User: How can an antibody cover a surface where acidic side chains, a lysine and exposed hydrophobic groups lie close together? The target is a carrier domain-containing protein from Paracoccaceae.

Target: MTKLDADQVIAWTTKYLTDFLDLPPEAFDLDAEFAALGLDSVDSVIIGGAFEETFNCEIDATLFLRNANLRSLIDDLRQSGLVA

Starting antibody Fv: VH: QVQLTESGPGLVAPSQSLSITCTVSGFSLTDYKVHWVRQPPGKGLEWLVVIWWDDDKYYNSALKSRLSISKDNSKSQVFLKMNSLQTDDTAMYYCARLGNRAYWGQGTTLTVSS VL: DIELTQSPATLSVTPGDSVSLSCRASQSISSALHWYQQKSHESPRLLIKYAFVSVSGIPSRFSGSGSGTDFTLSINSVETEDFGMYFCQQSFSDPYTFGGGTKLEIK

Backbone model:
Amino acid sequence: MTKLDADQVIAWTTKYLTDFLDLPPEAFDLDAEFAALGLDSVDSVIIGGAFEETFNCEIDATLFLRNANLRSLIDDLRQSGLVA
Amino acid sequence: QVQLTESGPGLVAPSQSLSITCTVSGFSLTDYKVHWVRQPPGKGLEWLVVIWWDDDKYYNSALKSRLSISKDNSKSQVFLKMNSLQTDDTAMYYCARLGNRAYWGQGTTLTVSS
Amino acid sequence: DIELTQSPATLSVTPGDSVSLSCRASQSISSALHWYQQKSHESPRLLIKYAFVSVSGIPSRFSGSGSGTDFTLSINSVETEDFGMYFCQQSFSDPYTFGGGTKLEIK
């Protein structure tokens, strides 16, 4: 299985979250905290499922819960070997 | 408050082109994507096209050859064009902001008739 | 494009009945499925988002369930104002798509 491109994951997650949270793109950068943007635990599970279906992969169910921002999430995915 | 308003020609002859404008207020087109959806009389909703805030565009695959979309961020306007109109293109045409919340225009009717 | 198939096409009920409306996707869309109500000569109204998430201002008798390919909108104790058309819509990927609709009508 080919590892995911970090830029692809960042772009997808950013666009997904703008729709999901009904926020403009300038509300998001790599360090913007998901909780401060209004993401709760139910939301994290929903987004995790969409991530798995989009990228045809398996992720830990707690991935979006345990990572406070996109930077942390990308680092986590690199350590697990899913992102290059 | 978020508002979308469609304006179009009303009546068009077959084989001609449709041009419809969506004017938005209460939000910026640099912040949110806008969809076009149509509904033939007595029938269901058919999604047509979206233009994203970064100008990415996605089309209904069956209609892609006849559709184009553009926007003018400074005028808060989104422009839909459809070529080669036929009578089965007769429908209510909506622009909408569809995400966590759904905002719909009131729609504009297009009748394609000789 | 992702096809959404709604069933039944028409559902005739008496006020007070509880009903379920079905939407089936041609591929997995995770939980990215939304339900709309549309009454004659009106724009669609969002009822349930992301399969099961409540929308502010929508009566609690409306609820949703499902994930993957099979989704259900449930109306507990139908009221007279609930009669109309119901559509499902997916937002898993562009192009978004709508189901063909279910008409809920008085028996």

Expert: It must accommodate the charges of Lys15, Asp19, Asp22 and Glu53 alongside nonpolar Phe20, Val42 and Ile46. All structures and outcomes here come from computation, not experiment. H: and L: mark the antibody's heavy and light chains, target residues have no prefix, and numbering is sequential along each chain. Each trial is compared with the reference, the best design so far.

User: What happens with tyrosine in place of H:Trp53, and glycine in place of both H:Asn100 and L:Ser30?

Expert: The design ranks lower. Tyrosine still lies against Lys15 and Pro25, but H:Gly100 loses side-chain contact with Asp22, and L:Gly30 gives up a hydrogen bond to the Ala50 backbone. New contacts elsewhere apparently fail to compensate.

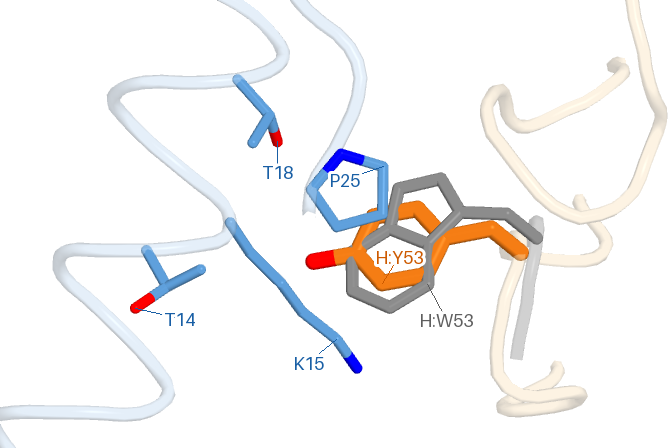
Tyrosine in place of H:Trp53 near Lys15 and Pro25, with the old side chain gray, the new orange and target residues blue. Only one of the repeated predictions is pictured each time, with dashes for its possible hydrogen bonds; a bond that most other predictions lack is treated as absent in the text.

User: And serine in place of H:Thr30, glutamate in place of H:Trp52 and glycine in place of H:Asn100?

Expert: A large predicted loss, with no reliable binding arrangement. Glutamate removes the broad ring resting against Lys15 and adds charge near H:Asp54 and H:Asp56, though the edits' effects cannot be separated.

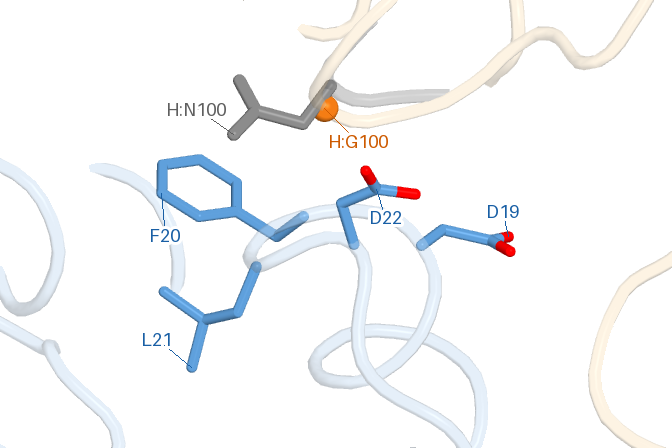
Glycine in place of H:Asn100, with Asp19 through Asp22.

User: What about lysine in place of H:Asp54?

Expert: It ranks far lower, and its placement is uncertain. The aspartate forms a salt bridge with Lys15, so reversing the charge probably turns attraction into repulsion.

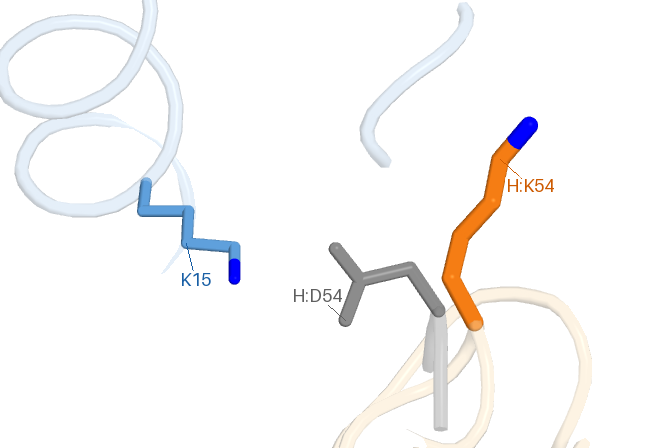
Lysine in place of H:Asp54 near Lys15, overlaid on the reference pose.

User: Suppose we put phenylalanine in place of H:Arg101, valine in place of L:Ile29 and methionine in place of L:Val55?

Expert: That is predicted to be deleterious. H:101 only grazes Asp22 either way, and neither light-chain position makes lasting contact. Hydrogen bonds from H:Asn100 to Asp19 and L:Ser30 to Ala50 disappear, suggesting an indirect effect.

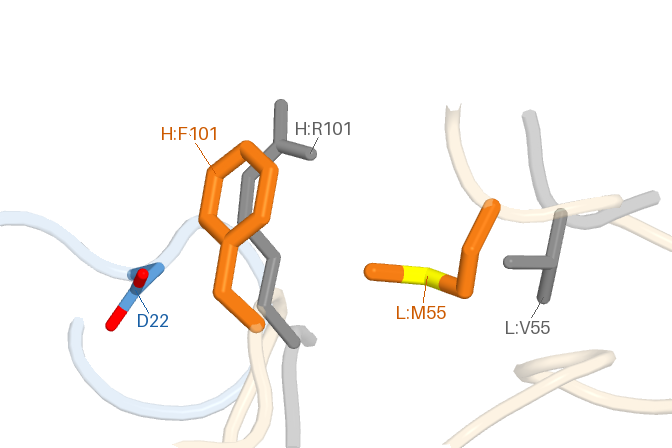
Phenylalanine in place of H:Arg101 and methionine in place of L:Val55, with Asp22.

User: How about valine in place of H:Tyr32 and glycine in place of L:Ser28?

Expert: The pair ranks much lower and cannot be positioned reliably. The tyrosine lies against Asp22 and Leu23 and hydrogen-bonds to the Asp22 backbone, while the serine bonds to Glu53. Neither replacement has a hydroxyl for those jobs.

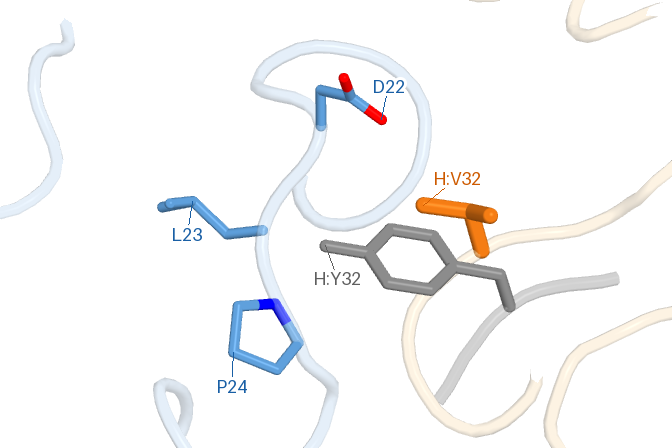
Valine in place of H:Tyr32, with Asp22, Leu23 and Pro24.

User: And serine in place of H:Asn100, lysine in place of H:Arg101 and methionine in place of L:Val53?

Expert: A predicted gain, so all three carry forward. Serine keeps the backbone bond with Asp19, nestles against Phe20 and bonds to its backbone. Lysine meets acidic Asp22 more fully, and methionine reaches Phe20, although L:Tyr50 loses Ile46. Better coverage of Phe20 may explain the result, but no edit earns individual credit.

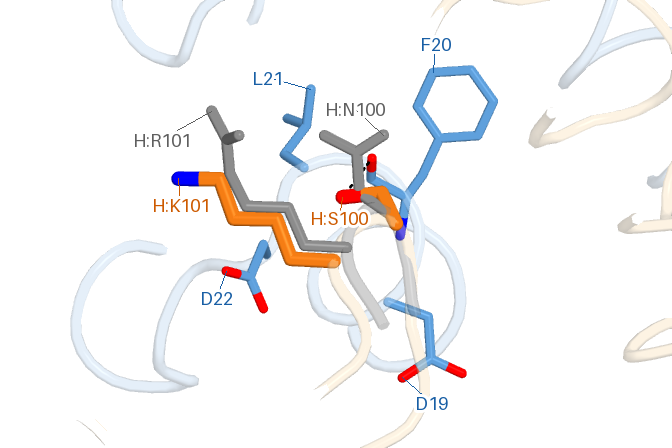
Serine in place of H:Asn100 and lysine in place of H:Arg101, with Asp19 through Asp22.

User: What comes of proline in place of H:Asp31, alanine in place of H:Ser100 and valine in place of L:Phe92?

Expert: The ranking drops sharply, with no dependable pose. Proline removes a like charge near Glu26 but constrains the loop beside Pro24. Alanine lacks serine's hydroxyl, and valine offers Glu53 less surface. Any could contribute.

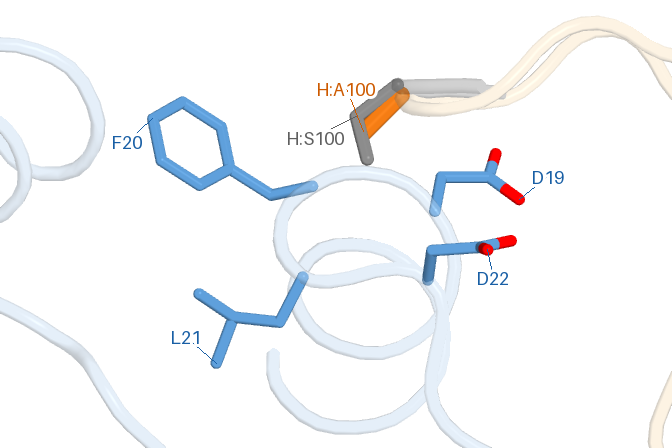
Alanine in place of H:Ser100 near Asp19 and Phe20, overlaid on the reference pose.

User: What about proline in place of H:Ser100, aspartate in place of L:Ser30 and leucine in place of L:Phe52?

Expert: This is predicted to be strongly deleterious, and the docking is unresolved. Proline has no backbone NH to donate where serine bonds with Asp19. Aspartate brings negative charge near Glu53, and leucine removes the ring covering Val42 and Ile46.

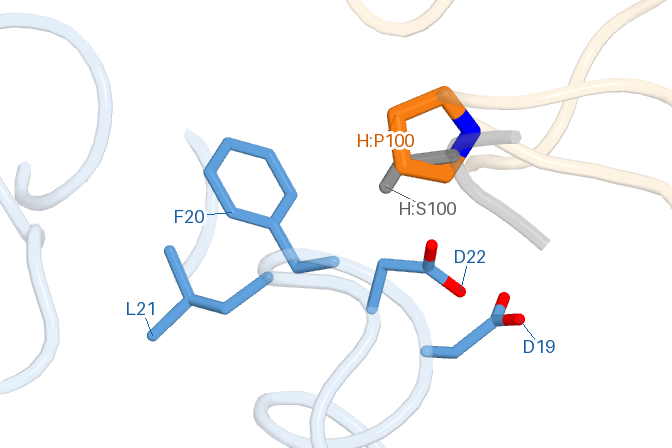
Proline in place of H:Ser100, with Asp19 through Asp22.

User: And isoleucine in place of H:Leu98?

Expert: It is predicted to be neutral, and the reference stays. Both isomers only brush Asp19, so their different branching seems to matter little.

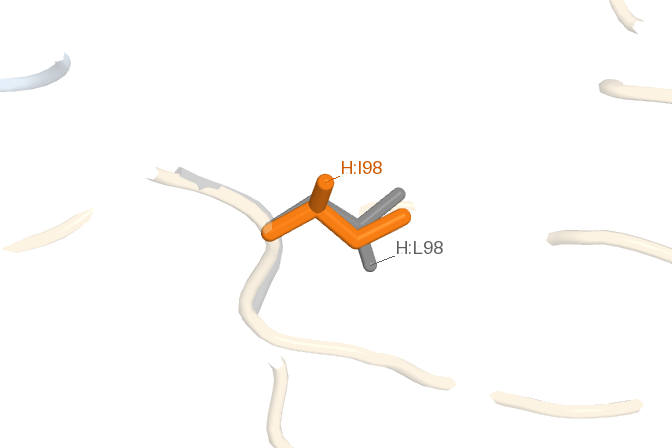
Isoleucine in place of H:Leu98, with no target residue close enough to draw.

User: How does threonine in place of H:Asp54 fare?

Expert: It gives a large predicted loss and no trustworthy pose. Threonine cannot form the salt bridge with Lys15, yet brings no repelling charge. Together with the lysine trial, this suggests the acid itself matters.

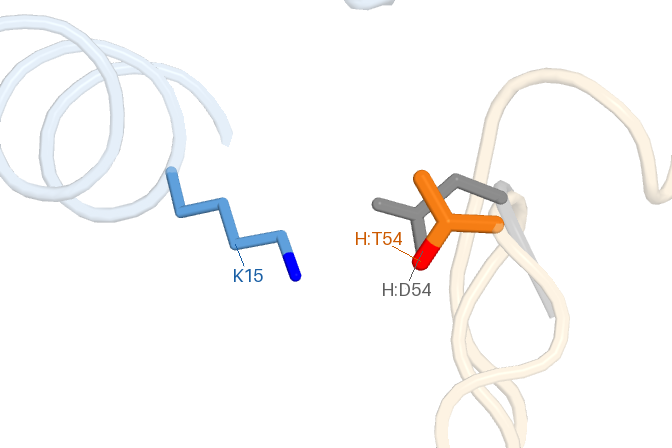
Threonine in place of H:Asp54 near Lys15, overlaid on the reference pose.

User: What of valine in place of H:Tyr32, tyrosine in place of H:Arg97 and valine in place of L:Phe52?

Expert: The design ranks far lower, without a settled placement. The edits remove the groups that hold Asp22 by hydrogen bond and salt bridge, and shrink the cover over Val42 and Ile46. Their separate costs are unknown.

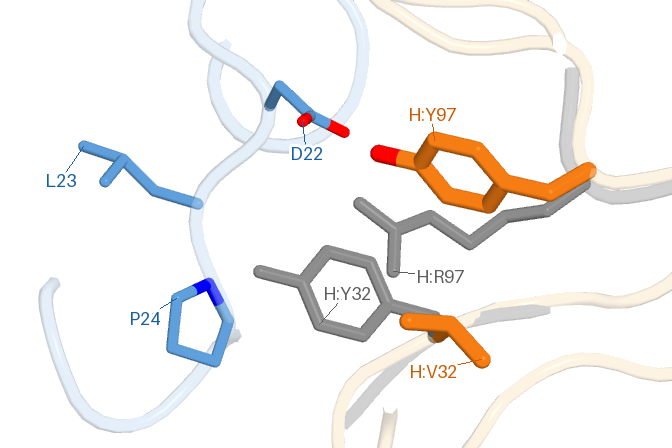
Valine in place of H:Tyr32 and tyrosine in place of H:Arg97 near Asp22, overlaid on the reference pose.

User: And alanine in place of L:Ser30 with leucine in place of L:Met53?

Expert: This ranks higher and becomes the reference. Alanine trades the Ala50 hydrogen bond for contact with Glu53. Leucine touches Ile46 as well as Phe20, and L:Tyr50 regains Ile46. Fuller burial of this hydrophobic patch plausibly outweighs the lost bond.

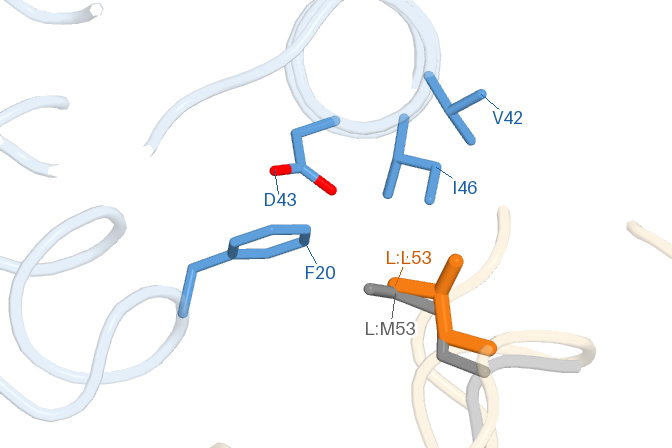
Leucine in place of L:Met53, with Phe20, Val42, Asp43 and Ile46.

User: What happens with arginine in place of H:Asp56, lysine in place of H:Gly99 and glycine in place of H:Tyr103?

Expert: A predicted loss, in a different pose. The H:56 salt bridge to Lys15 goes, as does the slight H:103 contact with Asp22. H:Lys99 pairs with Glu52 and Glu58 and bonds to the Ile59 backbone, but new salt bridges need not mean a better interface overall.

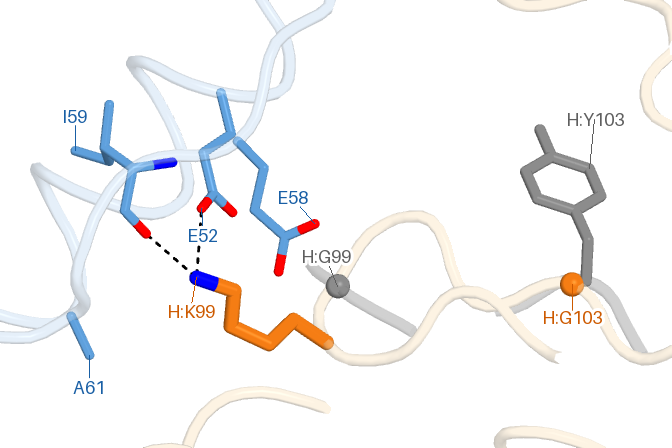
Lysine in place of H:Gly99 and glycine in place of H:Tyr103, with Glu52, Glu58 and Ile59, the old binder overlaid on the new pose.

User: How about isoleucine in place of H:Asp54 and arginine in place of H:Ser100?

Expert: They rank much lower, leaving the pose in doubt. Isoleucine cannot pair with Lys15, consistent with the other replacements there. Arginine may also crowd the space serine occupies beside Phe20.

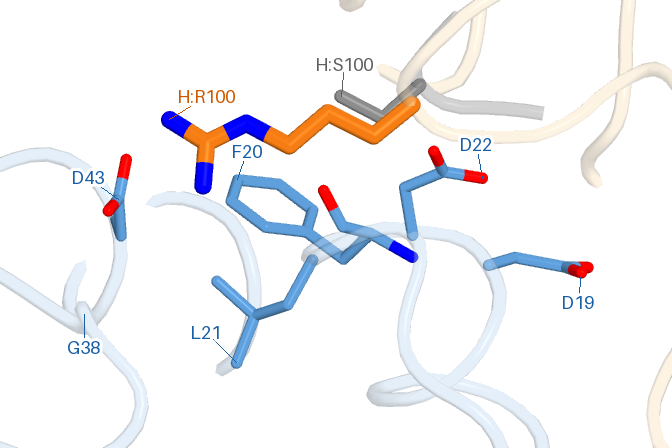
Arginine in place of H:Ser100 near Asp19, Phe20 and Asp43, overlaid on the reference pose.

User: And glycine in place of H:Ser100, arginine in place of H:Lys101 and serine in place of L:Ala30?

Expert: The combination is predicted to be deleterious. Arginine still meets Asp22 and serine still meets Glu53. Glycine keeps the Asp19 backbone bond but loses its hold on Phe20, making it the likeliest cause.

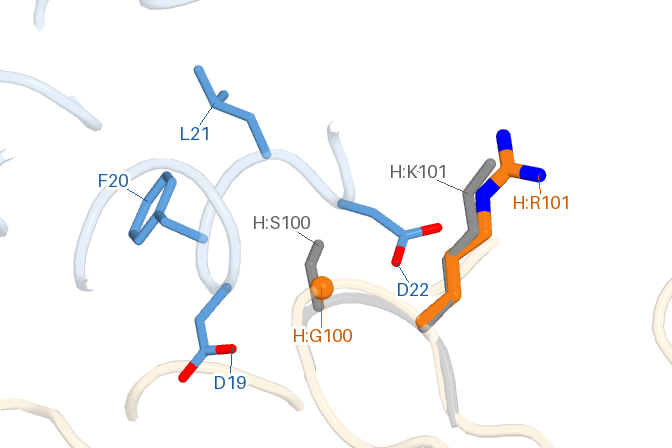
Glycine in place of H:Ser100 and arginine in place of H:Lys101, with Asp19 through Asp22.

User: What about asparagine in place of L:Ala32?

Expert: It is predicted to be beneficial and joins the reference. Alanine makes no lasting contact, whereas the longer asparagine rests against Tyr16 and hydrogen-bonds to it. Its amide appears well suited to this polar aromatic partner.

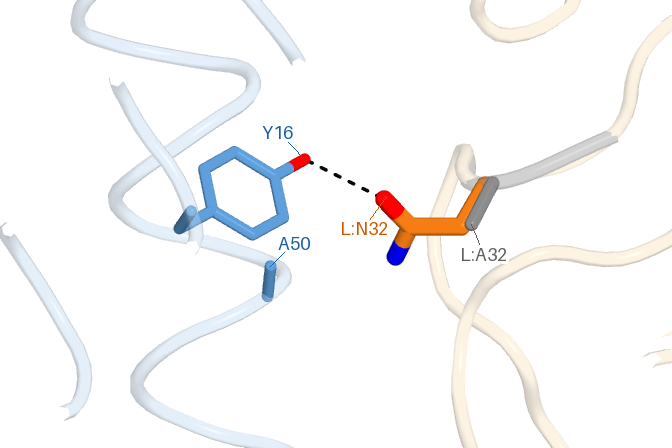
Asparagine in place of L:Ala32, with Tyr16 and Ala50.

User: And asparagine in place of L:Tyr50?

Expert: That ranks lower. Asparagine still touches Phe20 and Ile46, but a small amide probably covers them less well than a ring. H:Ser100 also loses a hydrogen bond to the Asp19 backbone, and H:Lys101 loses contact with Asp22.

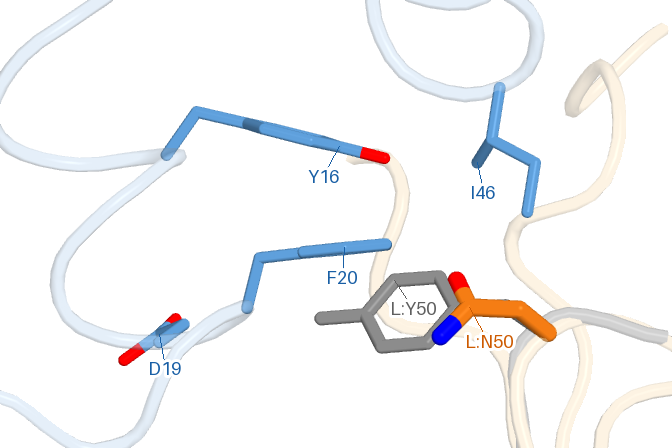
Asparagine in place of L:Tyr50, with Tyr16, Asp19, Phe20 and Ile46.

User: What about arginine in place of H:Lys33 and serine in place of L:Phe92?

Expert: The result is a predicted loss. Arginine preserves the Asp19 salt bridge, but serine gives up the ring's contacts with Glu53 and Thr54, and H:Ser100 loses a bond to the Asp19 backbone. The missing ring is a plausible cause, though not isolated.

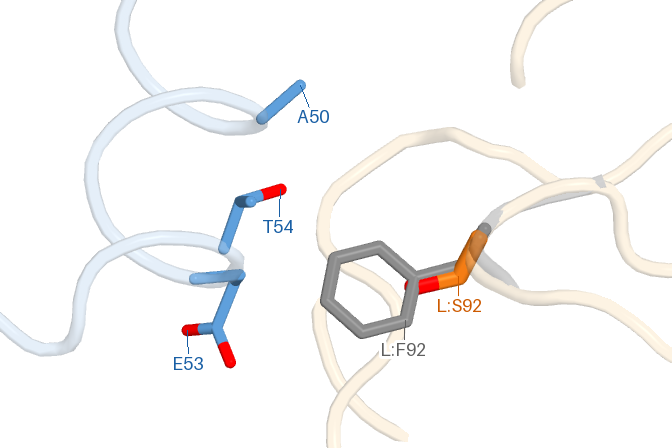
Serine in place of L:Phe92, with Ala50, Glu53 and Thr54.

User: Which design is best overall, and what does this target want?

Expert: The best carries H:Ser100, H:Lys101, L:Ala30, L:Asn32 and L:Leu53. It ranks far above the start, with a confidently predicted interface.

Final design: VH: QVQLTESGPGLVAPSQSLSITCTVSGFSLTDYKVHWVRQPPGKGLEWLVVIWWDDDKYYNSALKSRLSISKDNSKSQVFLKMNSLQTDDTAMYYCARLGSKAYWGQGTTLTVSS VL: DIELTQSPATLSVTPGDSVSLSCRASQSIASNLHWYQQKSHESPRLLIKYAFLSVSGIPSRFSGSGSGTDFTLSINSVETEDFGMYFCQQSFSDPYTFGGGTKLEIK

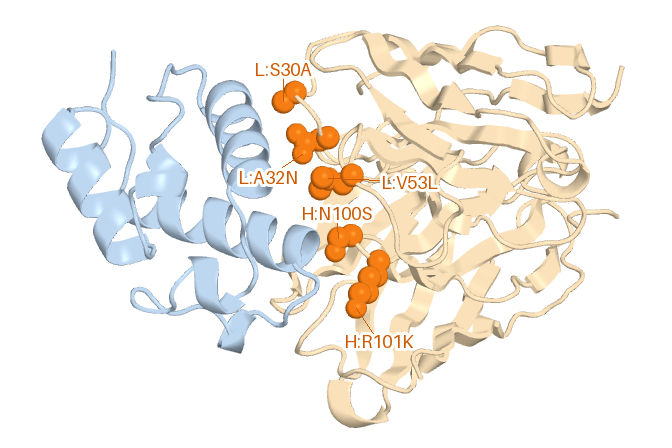
The final complex, target pale blue and binder pale orange, with side chains that differ from the start as orange spheres.

The predictions favor matching each patch's chemistry. Lys15 wants acids at H:54 and H:56, with tryptophans at H:52 and H:53 alongside. Asp19 and Asp22 pair with basic H:Lys33 and H:Arg97, supported by H:Tyr32 and H:Lys101. A small hydroxyl-bearing residue at H:100 suits the backbone of Asp19 and Phe20.

The hydrophobic patch of Phe20, Val42 and Ile46 suits rings at L:50 and L:52 and leucine at L:53. Tyr16 favors an amide at L:32, while L:Ser28 bonds to Glu53 and L:Phe92 covers Glu53 and Thr54.

The predictions argue against removing the acid at H:54, shrinking the contacting rings, or putting glycine, proline or a bulky residue at H:100. Single edits support H:Asp54, L:Tyr50 and L:Asn32 most directly; the rest is inferred from combined edits and modelled contacts.